# Tuning a minibinder against a DUF3859 protein

The target is a DUF3859 domain-containing protein from unclassified Parabacteroides, possibly just one domain of it.

Target sequence: MPKIAPVFSIKSYGLYTAWDRGSKDLPKIIKHTLDIPAELGVEFGFILSVKKGKGEILEYCIDHPPFCDEDGKVMPPFVGTYFVNSNDFEFFLGDTIWEPADDKRGTWTLVVSYKGKEVARKCFNIF

Starting binder: MRYKLIKDKITGKIVAKTYVDSEGERRYYQVYDGEEYRIPESRFNFIKNNLEAAGALEIEIVDE

In silico complex, binder last:
């Protein structure tokens, strides 16, 4: 029987409540916006909905301004994978502004891929 | 020296590590494409927690 392809949609994007790492709950949307203030502790990104994708693997890439590590090396893109554990799956892709906030200003491009093809993208301007 | 390695178990790649240096100071690194980038503890914990949320976290302890 042919496989049913997963269905991807961005459920929300912008500013979120702080992510509680001890919670099973995703952060909650505060404001839909692509313009993010460069302030410590600000949580931004998007929630992606994935239907009919149980057992699939997603890849993500967060491209960011060329801020440096503690030794002055330019930080690489943030990359990783997500395991889809249900057929009605949601996850948050994003970051929290950390010290120093000023060098986080610029364009942040968040991309999710499935089997080498882009399935979601948002570009945020950290100001 | 004892390293704690944070691995993405889906790709098998080391993505972060921490160890205590010869002066007793704990150092934290993001690892990308064979290179190390020195990061604060908060970013190390952020990477670890993101991998856990993604269902990809594996921790390995290595003595060198």
């Amino acid at each position: 029987m042919p496989k049913i392809a997963p269905v991807f949609s961005i459920k929300s994007y912008g500013l979120y409540t702080a992510w509680d790492r001890g919670s099973k709950d995703l952060p909650k949307i505060i404001k839909h916006t692509l313009d993010i203030p460069a302030e410590l502790g600000v949580e931004f990104g998007f929630i992606l909905s994935v239907k009919k994708g149980k057992g699939e693997i997603l890849e993500y890439c967060i491209d960011h301004p060329p801020f440096c590590d503690e030794d002055g090396k330019v930080m690489p893109p943030f990359v990783g994978t997500y395991f889809v554990n249900s057929n009605d799956f949601e996850f948050f892709l994003g970051d929290t502004i950390w010290e120093p906030a000023d060098d986080k200003r610029g364009t942040w491009t968040l991309v999710v891929s499935y089997k080498g093809k882009e399935v979601a993208r948002k570009c945020f301007n950290i100001f | 020296m004892r390293y704690k390695l944070i691995k993405d178990k889906i790709t098998g790649k080391i993505v972060a590590k921490t160890y205590v240096d010869s002066e007793g100071e704990r150092r934290y690194y993001q690892v990308y494409d064979g290179e190390e980038y020195r990061i604060p503890e908060s970013r190390f914990n952020f990477i670890k927690n993101n991998l856990e949320a993604a269902g990809a976290l594996e921790i390995e302890i290595v003595d060198e």

All structures and binding outcomes here are predictions from modeled interfaces, not measurements.

## 1. What happens with Gln30 to Val, Arg43 to Val and Asn50 to Leu?

The binder's Gln30, on strand 3, rests against the target's Phe78. In its helix, Arg43 forms a salt bridge with target Asp95 and lies against Trp98, while Asn50 grazes target Trp19.

Predicted binding is greatly reduced, and the mutant finds no reliable position on the target. Losing the salt bridge may matter, but any of the three mutations could be responsible.

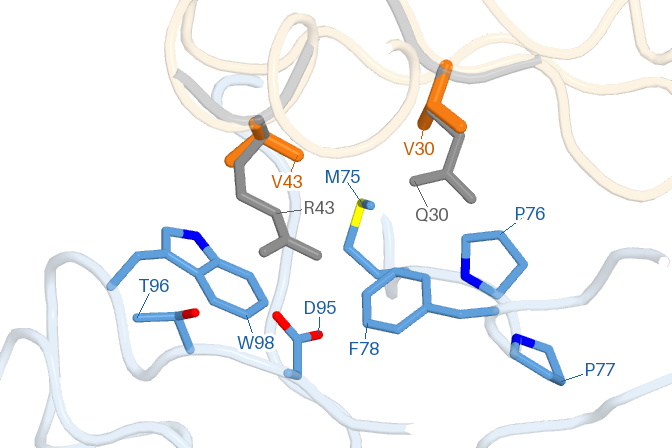
Arg43 to Val and Gln30 to Val, overlaid on the earlier pose near target Phe78, Asp95 and Trp98, with old side chains gray, new ones orange and target residues blue. The close-ups each come from a single predicted structure, whose polar contacts are dashed; the text goes by what most predictions agree on, which may be fewer bonds.

## 2. How do Pro40 to Val and Ala54 to Phe fare?

The binder's Pro40, in a loop, barely reaches target Glu70. Its helical Ala54 touches target Tyr82 and shares a backbone hydrogen bond with Phe83.

Predicted binding is essentially unchanged. Val40 meets Glu70, and Phe54 nestles among the target's Trp19, Tyr60 and Tyr82. Losing the backbone bond, and binder Arg38's salt bridge to Glu70, may offset that packing.

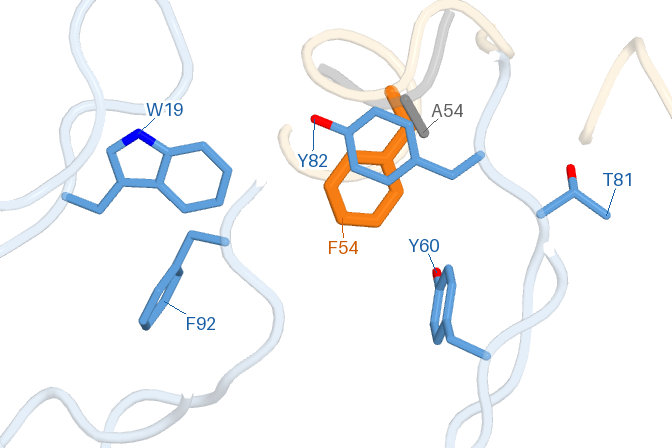
Ala54 to Phe beside target Trp19, Tyr60 and Tyr82.

## 3. What about Asp8 to Ala, Asn49 to Tyr and Ala53 to Ser?

On binder strand 1, Asp8 hydrogen-bonds to target Thr81. The helix's Asn49 and Ala53 touch target Arg21 and Trp19, respectively.

This mutant's predicted binding is reduced. The binder shifts, with Tyr49 reaching target Trp19, Lys24 and Leu26, and Ser53 bonding to Tyr82. Ala8 has no lasting contact, and the new interactions apparently cannot repay those lost.

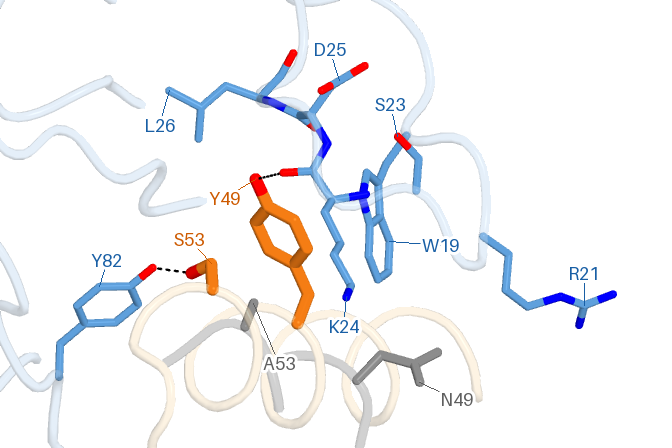
Asn49 to Tyr and Ala53 to Ser near target Trp19, Lys24, Leu26 and Tyr82.

## 4. What do Tyr32 to His, Asn49 to Asp and Asn50 to Thr do?

The binder's Tyr32, on strand 3, covers target Pro76 and Val79. Asn49 lies against target Arg21, and Asn50 skims Trp19.

Predicted binding is improved, making this the best design so far, and all three mutations carry forward. His32 keeps both contacts, and Asp49 puts a negative charge beside Arg21. Thr50 now presses on target Phe78, joined by binder Phe46 and Ile47, while Gln30 withdraws. A better-seated helix is a plausible explanation, though no mutation earns sole credit.

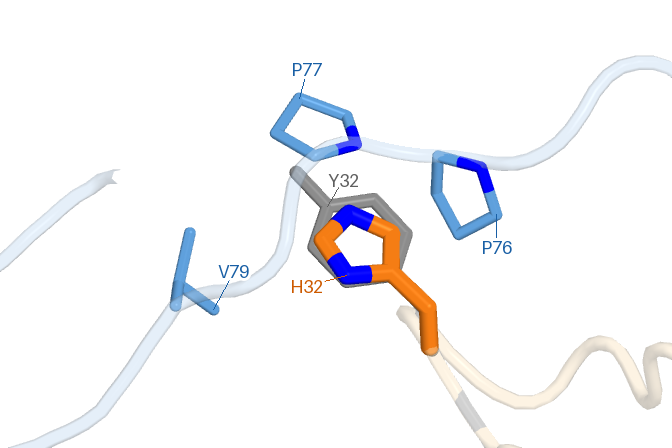
Tyr32 to His beside target Pro76 and Val79.

## 5. Where do Tyr37 to Gln, Pro40 to Met and Ala54 to Tyr lead?

Tyr37, on binder strand 4, spans the target's Asp69, Lys73, Met75 and Pro76. Pro40 brushes target Glu70, Trp98 and Glu99, while Ala54 sits against Tyr82 and bonds to Phe83.

Here predicted binding is sharply reduced. The binder moves: Gln37 retains only Pro76 of its old partners, Met40 touches Glu70 and Trp98, and Tyr54 reaches target Phe89 and Phe91. Binder Asp8 and Ile10 both lose target Thr81. Giving up Tyr37's broad ring and enlarging position 54 may together unseat the binder.

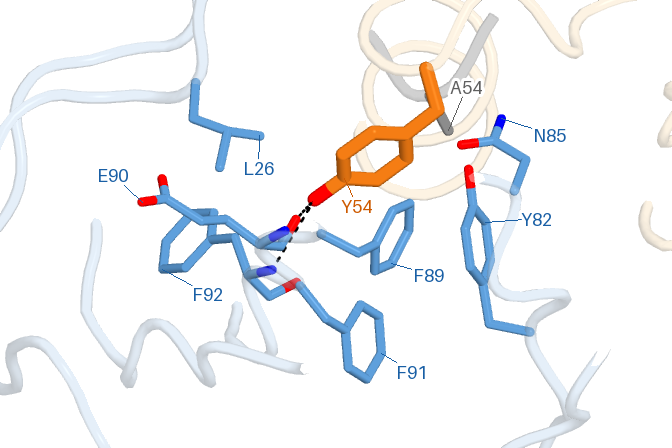
Ala54 to Tyr near target Tyr82, Phe89 and Phe91, with the old binder overlaid on the new pose.

## 6. What follows from Ile10 to Val, Arg43 to Phe and Ala56 to Ser?

From a binder loop, Ile10 contacts target Ile57, Thr81 and Phe83. Arg43 pairs with target Asp95, and Ala56, in another loop, hardly touches Thr81.

The result is greatly reduced predicted binding. The shorter Val10 reaches only Ile57, and Ser56 stays peripheral. Phe43 touches target Phe78 and Trp98 but cannot form a salt bridge. Both the thinner packing and the missing charge probably hurt.

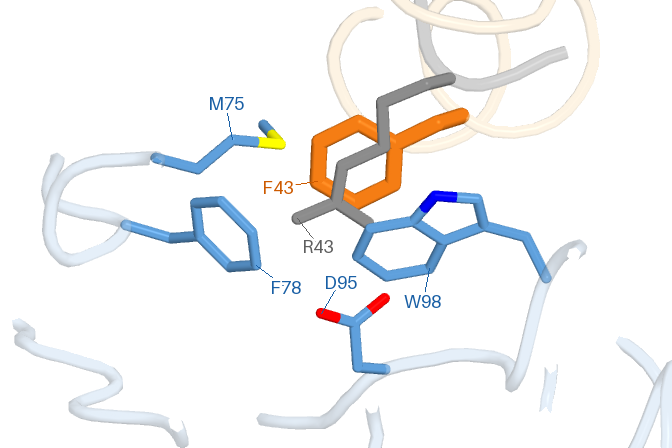
Arg43 to Phe among target Phe78, Asp95 and Trp98.

## 7. How do His32 to Phe and Phe46 to Leu play out?

The binder's His32 covers target Pro76 and Val79, and its helical Phe46 lies against target Phe78 and Asp95.

Predicted binding is reduced. Phe32 keeps the same partners, but Leu46 trades its own for target Arg21, and binder Ala53 loses a hydrogen bond to target Tyr82. Looser helix packing could contribute, as could losing histidine's polarity.

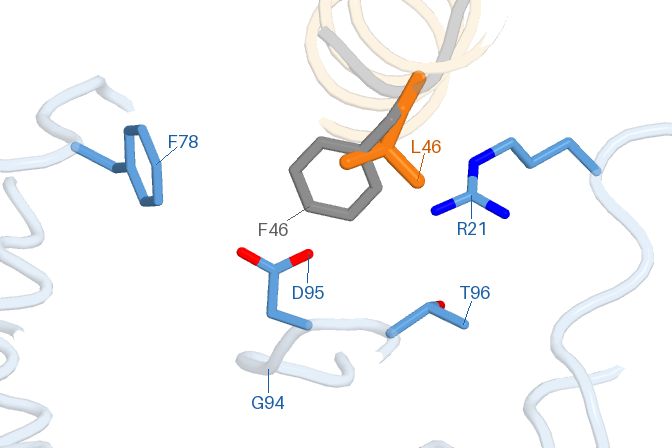
Phe46 to Leu near target Arg21, Phe78 and Asp95.

## 8. What comes of Ile10 to Trp, Ile39 to Phe and Arg43 to Leu?

The binder's Ile10 sits on target Ile57, Thr81 and Phe83. Its loop residue Ile39 touches target Met75, and Arg43 engages Asp95 and Trp98.

For this mutant, predicted binding is heavily reduced. Trp10 and Phe39 keep their partners, and Leu43 keeps Trp98, but the salt bridge disappears and binder Phe46 and Thr50 leave target Phe78. Arg43's charge is again a suspect, although the bulkier rings may also disturb the fit.

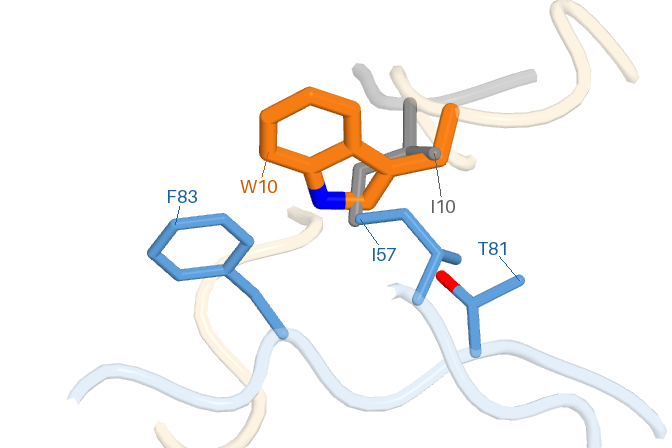
Ile10 to Trp against target Ile57, Thr81 and Phe83.

## 9. What is the effect of Ile10 to Phe and Pro40 to Arg?

Binder Ile10 occupies the target's Ile57, Thr81 and Phe83 patch, while Pro40 only skirts target Glu70, Trp98 and Glu99.

The pair brings improved predicted binding, and both mutations join the best design so far. Phe10 covers the same largely hydrophobic patch with a broader side chain. Arg40 forms salt bridges with Glu70 and Glu99, while binder Arg38 gives up its bridge to Glu70. Better packing, charge matching or both could explain the gain.

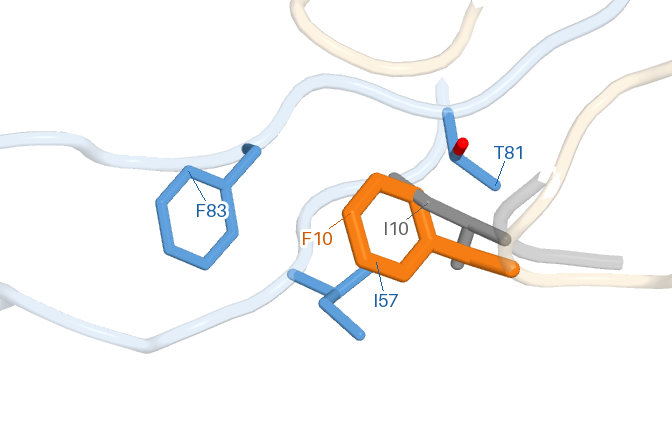
Ile10 to Phe against target Ile57, Thr81 and Phe83.

## 10. What happens with Gln30 to Tyr and Glu36 to Ala?

The binder's Gln30 now only grazes the target from Met75 to Phe78. Glu36, on strand 4, bonds through its backbone to target Lys73.

Predicted binding is about the same. Ala36 keeps that bond, which needs no side chain. Tyr30 lies on target Met75, Pro76 and Phe78 and bonds to the backbone of Pro77 and Val79. Perhaps offsetting this, binder Phe46 and Ile47 leave Phe78, and Glu35 loses its salt bridge to Lys73.

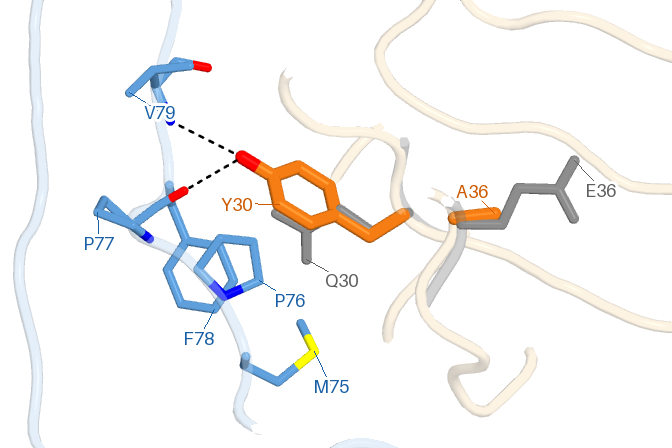
Gln30 to Tyr and Glu36 to Ala, with target Met75 through Val79.

## 11. How does Gln30 to Tyr fare with Leu51 to Met?

Binder Gln30 is again at the fringe of target Phe78, and the helix's Leu51 lightly brushes target Tyr60 and Phe78.

Again, predicted binding is effectively unchanged. Tyr30 makes the same contacts as before, and Met51 makes no lasting ones. Binder Phe46, Ile47 and Thr50 all lose Phe78, suggesting that Tyr30 competes with the helix for this ring.

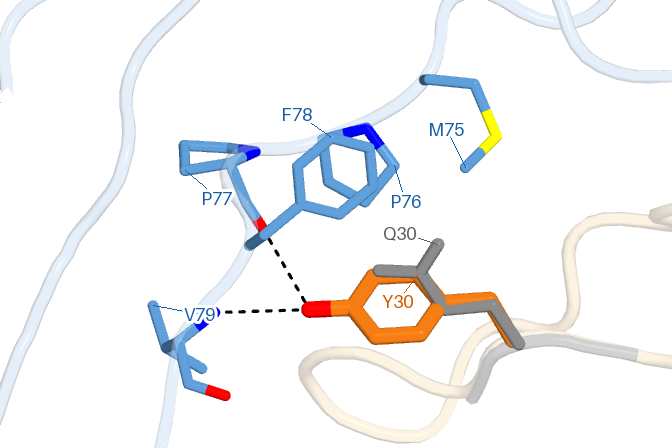
Gln30 to Tyr alongside target Met75 through Val79.

## 12. What about Asp21 to Asn, Gln30 to Tyr and Glu36 to Ala?

Asp21, on binder strand 2, has no lasting target contact. Gln30 skims target Met75 through Phe78, and Glu36's backbone holds Lys73.

Predicted binding holds level. Tyr30 again takes Phe78 from the helix, and Ala36 keeps its bond. Asn21 stays off the interface, probably why this mutant behaves like mutant 10, which differs only there.

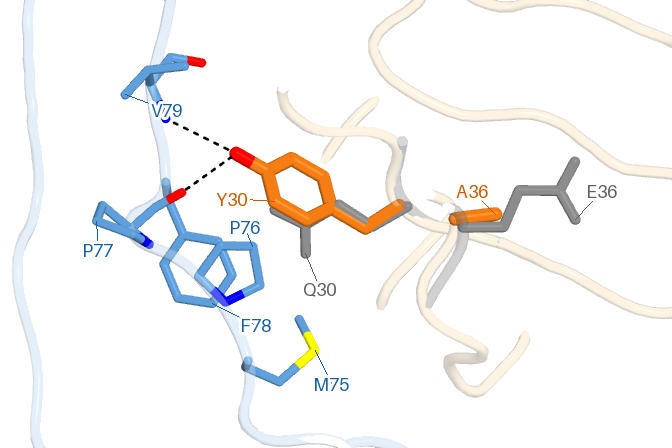
Gln30 to Tyr and Glu36 to Ala, shown with target Met75 through Val79.

## 13. What do Gln30 to Phe and Phe46 to Leu do together?

Binder Gln30 barely meets target Phe78, whereas Phe46 rests on both Phe78 and Asp95.

There is no real change in predicted binding. Phe30 covers target Met75, Pro76 and Phe78, while Leu46 turns to Arg21 and binder Ile47 and Thr50 leave Phe78. One ring may be substituting for the other, although mutant 7's loss could instead stem from replacing His32.

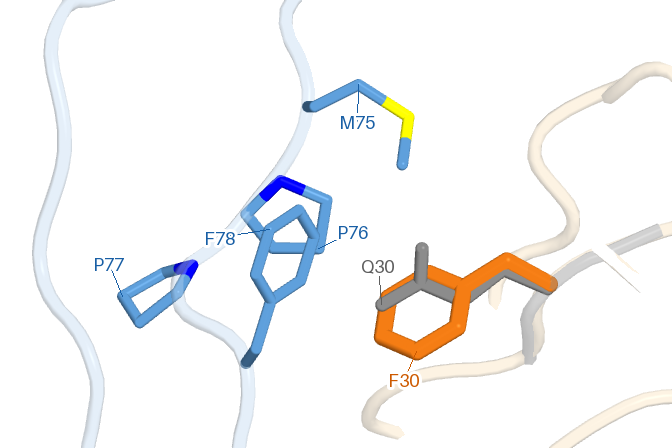
Gln30 to Phe beside target Met75, Pro76 and Phe78.

## 14. Where do Glu36 to Leu, Arg40 to His and Arg43 to Leu lead?

Binder Glu36 bonds to target Lys73 through its backbone. Arg40 pairs with target Glu70 and Glu99, and Arg43 with Asp95.

Predicted binding is severely reduced. Leu36 preserves its bond, but His40 and Leu43 merely lean on target Trp98, and binder Asp8 loses target Thr81. Removing both arginines probably leaves this acidic surface without enough positive partners.

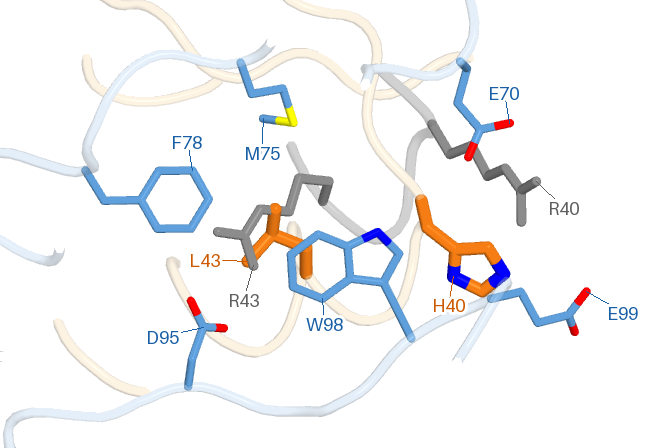
Arg43 to Leu and Arg40 to His near target Glu70, Asp95, Trp98 and Glu99.

## 15. What comes of Ile39 to Leu, Ile47 to Thr and Ala53 to Lys?

The binder's Ile39 touches target Met75, and Ile47 touches Phe78. Ala53 meets target Trp19 and bonds through its backbone to Tyr82.

The mutant leaves predicted binding roughly unchanged. Leu39 loosens its contact, Thr47 has none that lasts, and binder Arg40 loses its bridge to target Glu99. Lys53 keeps its contacts and adds a bond to target Ser23's backbone. The contacts do not fully explain why these losses are tolerated.

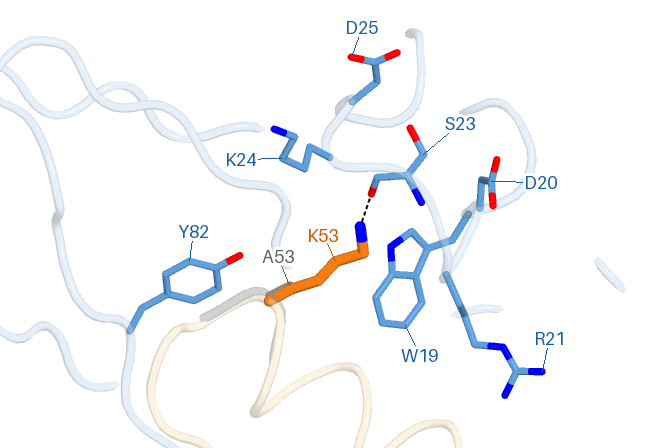
Ala53 to Lys near target Trp19, Ser23 and Tyr82.

## 16. How do Arg38 to Gln and Ile39 to Phe play out?

On binder strand 4, Arg38 bonds through its backbone to target Asp69 and Glu70 and forms a salt bridge with Asp71. Ile39 rests on target Met75.

Predicted binding is reduced. Gln38 keeps the backbone bonds but offers Asp71 only a neutral hydrogen bond, while Phe39 still touches Met75. Lost charge is a likely cause, though the larger ring may contribute.

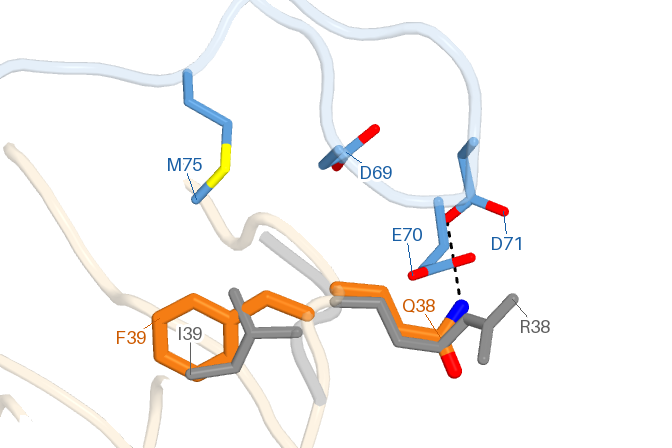
Arg38 to Gln and Ile39 to Phe beside target Asp69, Glu70, Asp71 and Met75.

## What does this target want from a binder?

The best design overall is mutant 9, combining Ile10 to Phe, Tyr32 to His, Pro40 to Arg, Asn49 to Asp and Asn50 to Thr. Its interface is confidently modeled, and its predicted binding is greatly improved over the start.

Final binder: MRYKLIKDKFTGKIVAKTYVDSEGERRYYQVHDGEEYRIRESRFNFIKDTLEAAGALEIEIVDE

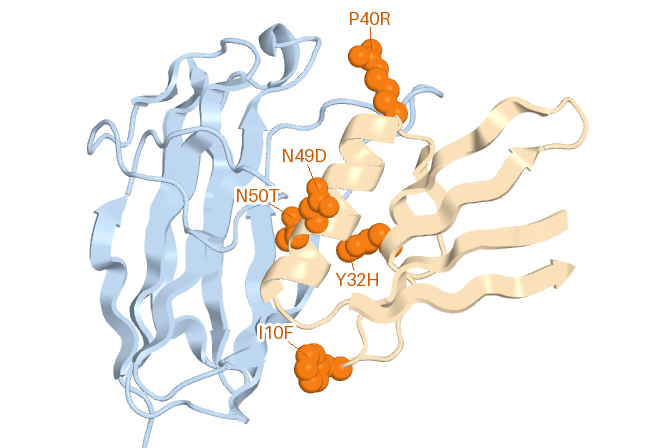
The final complex, with the target pale blue, the binder pale orange and mutated side chains as orange spheres.

The predictions favor matched charges. The binder's Arg38, Arg40 and Arg43 meet the target's Asp71, Glu70, Glu99 and Asp95, while binder Glu35 and Asp49 pair with target Lys73 and Arg21.

They also favor rings on the target's nonpolar patches: binder Phe10 on Ile57 and Phe83, His32 on Pro76 and Val79, and Tyr37 on Met75 and Pro76. The binder's Phe46, Ile47 and Thr50 share target Phe78, its polar Asp8 holds Thr81, and its small Ala54 allows a backbone bond to Phe83. Binder position 36 works through its backbone and tolerates alanine.

Above all, the predictions argue against a hydrophobic replacement for Arg43: every such mutant fares much worse, though each carries other mutations too. Extra rings at binder positions 30 and 54 bring no predicted gain, apparently because they displace existing contacts.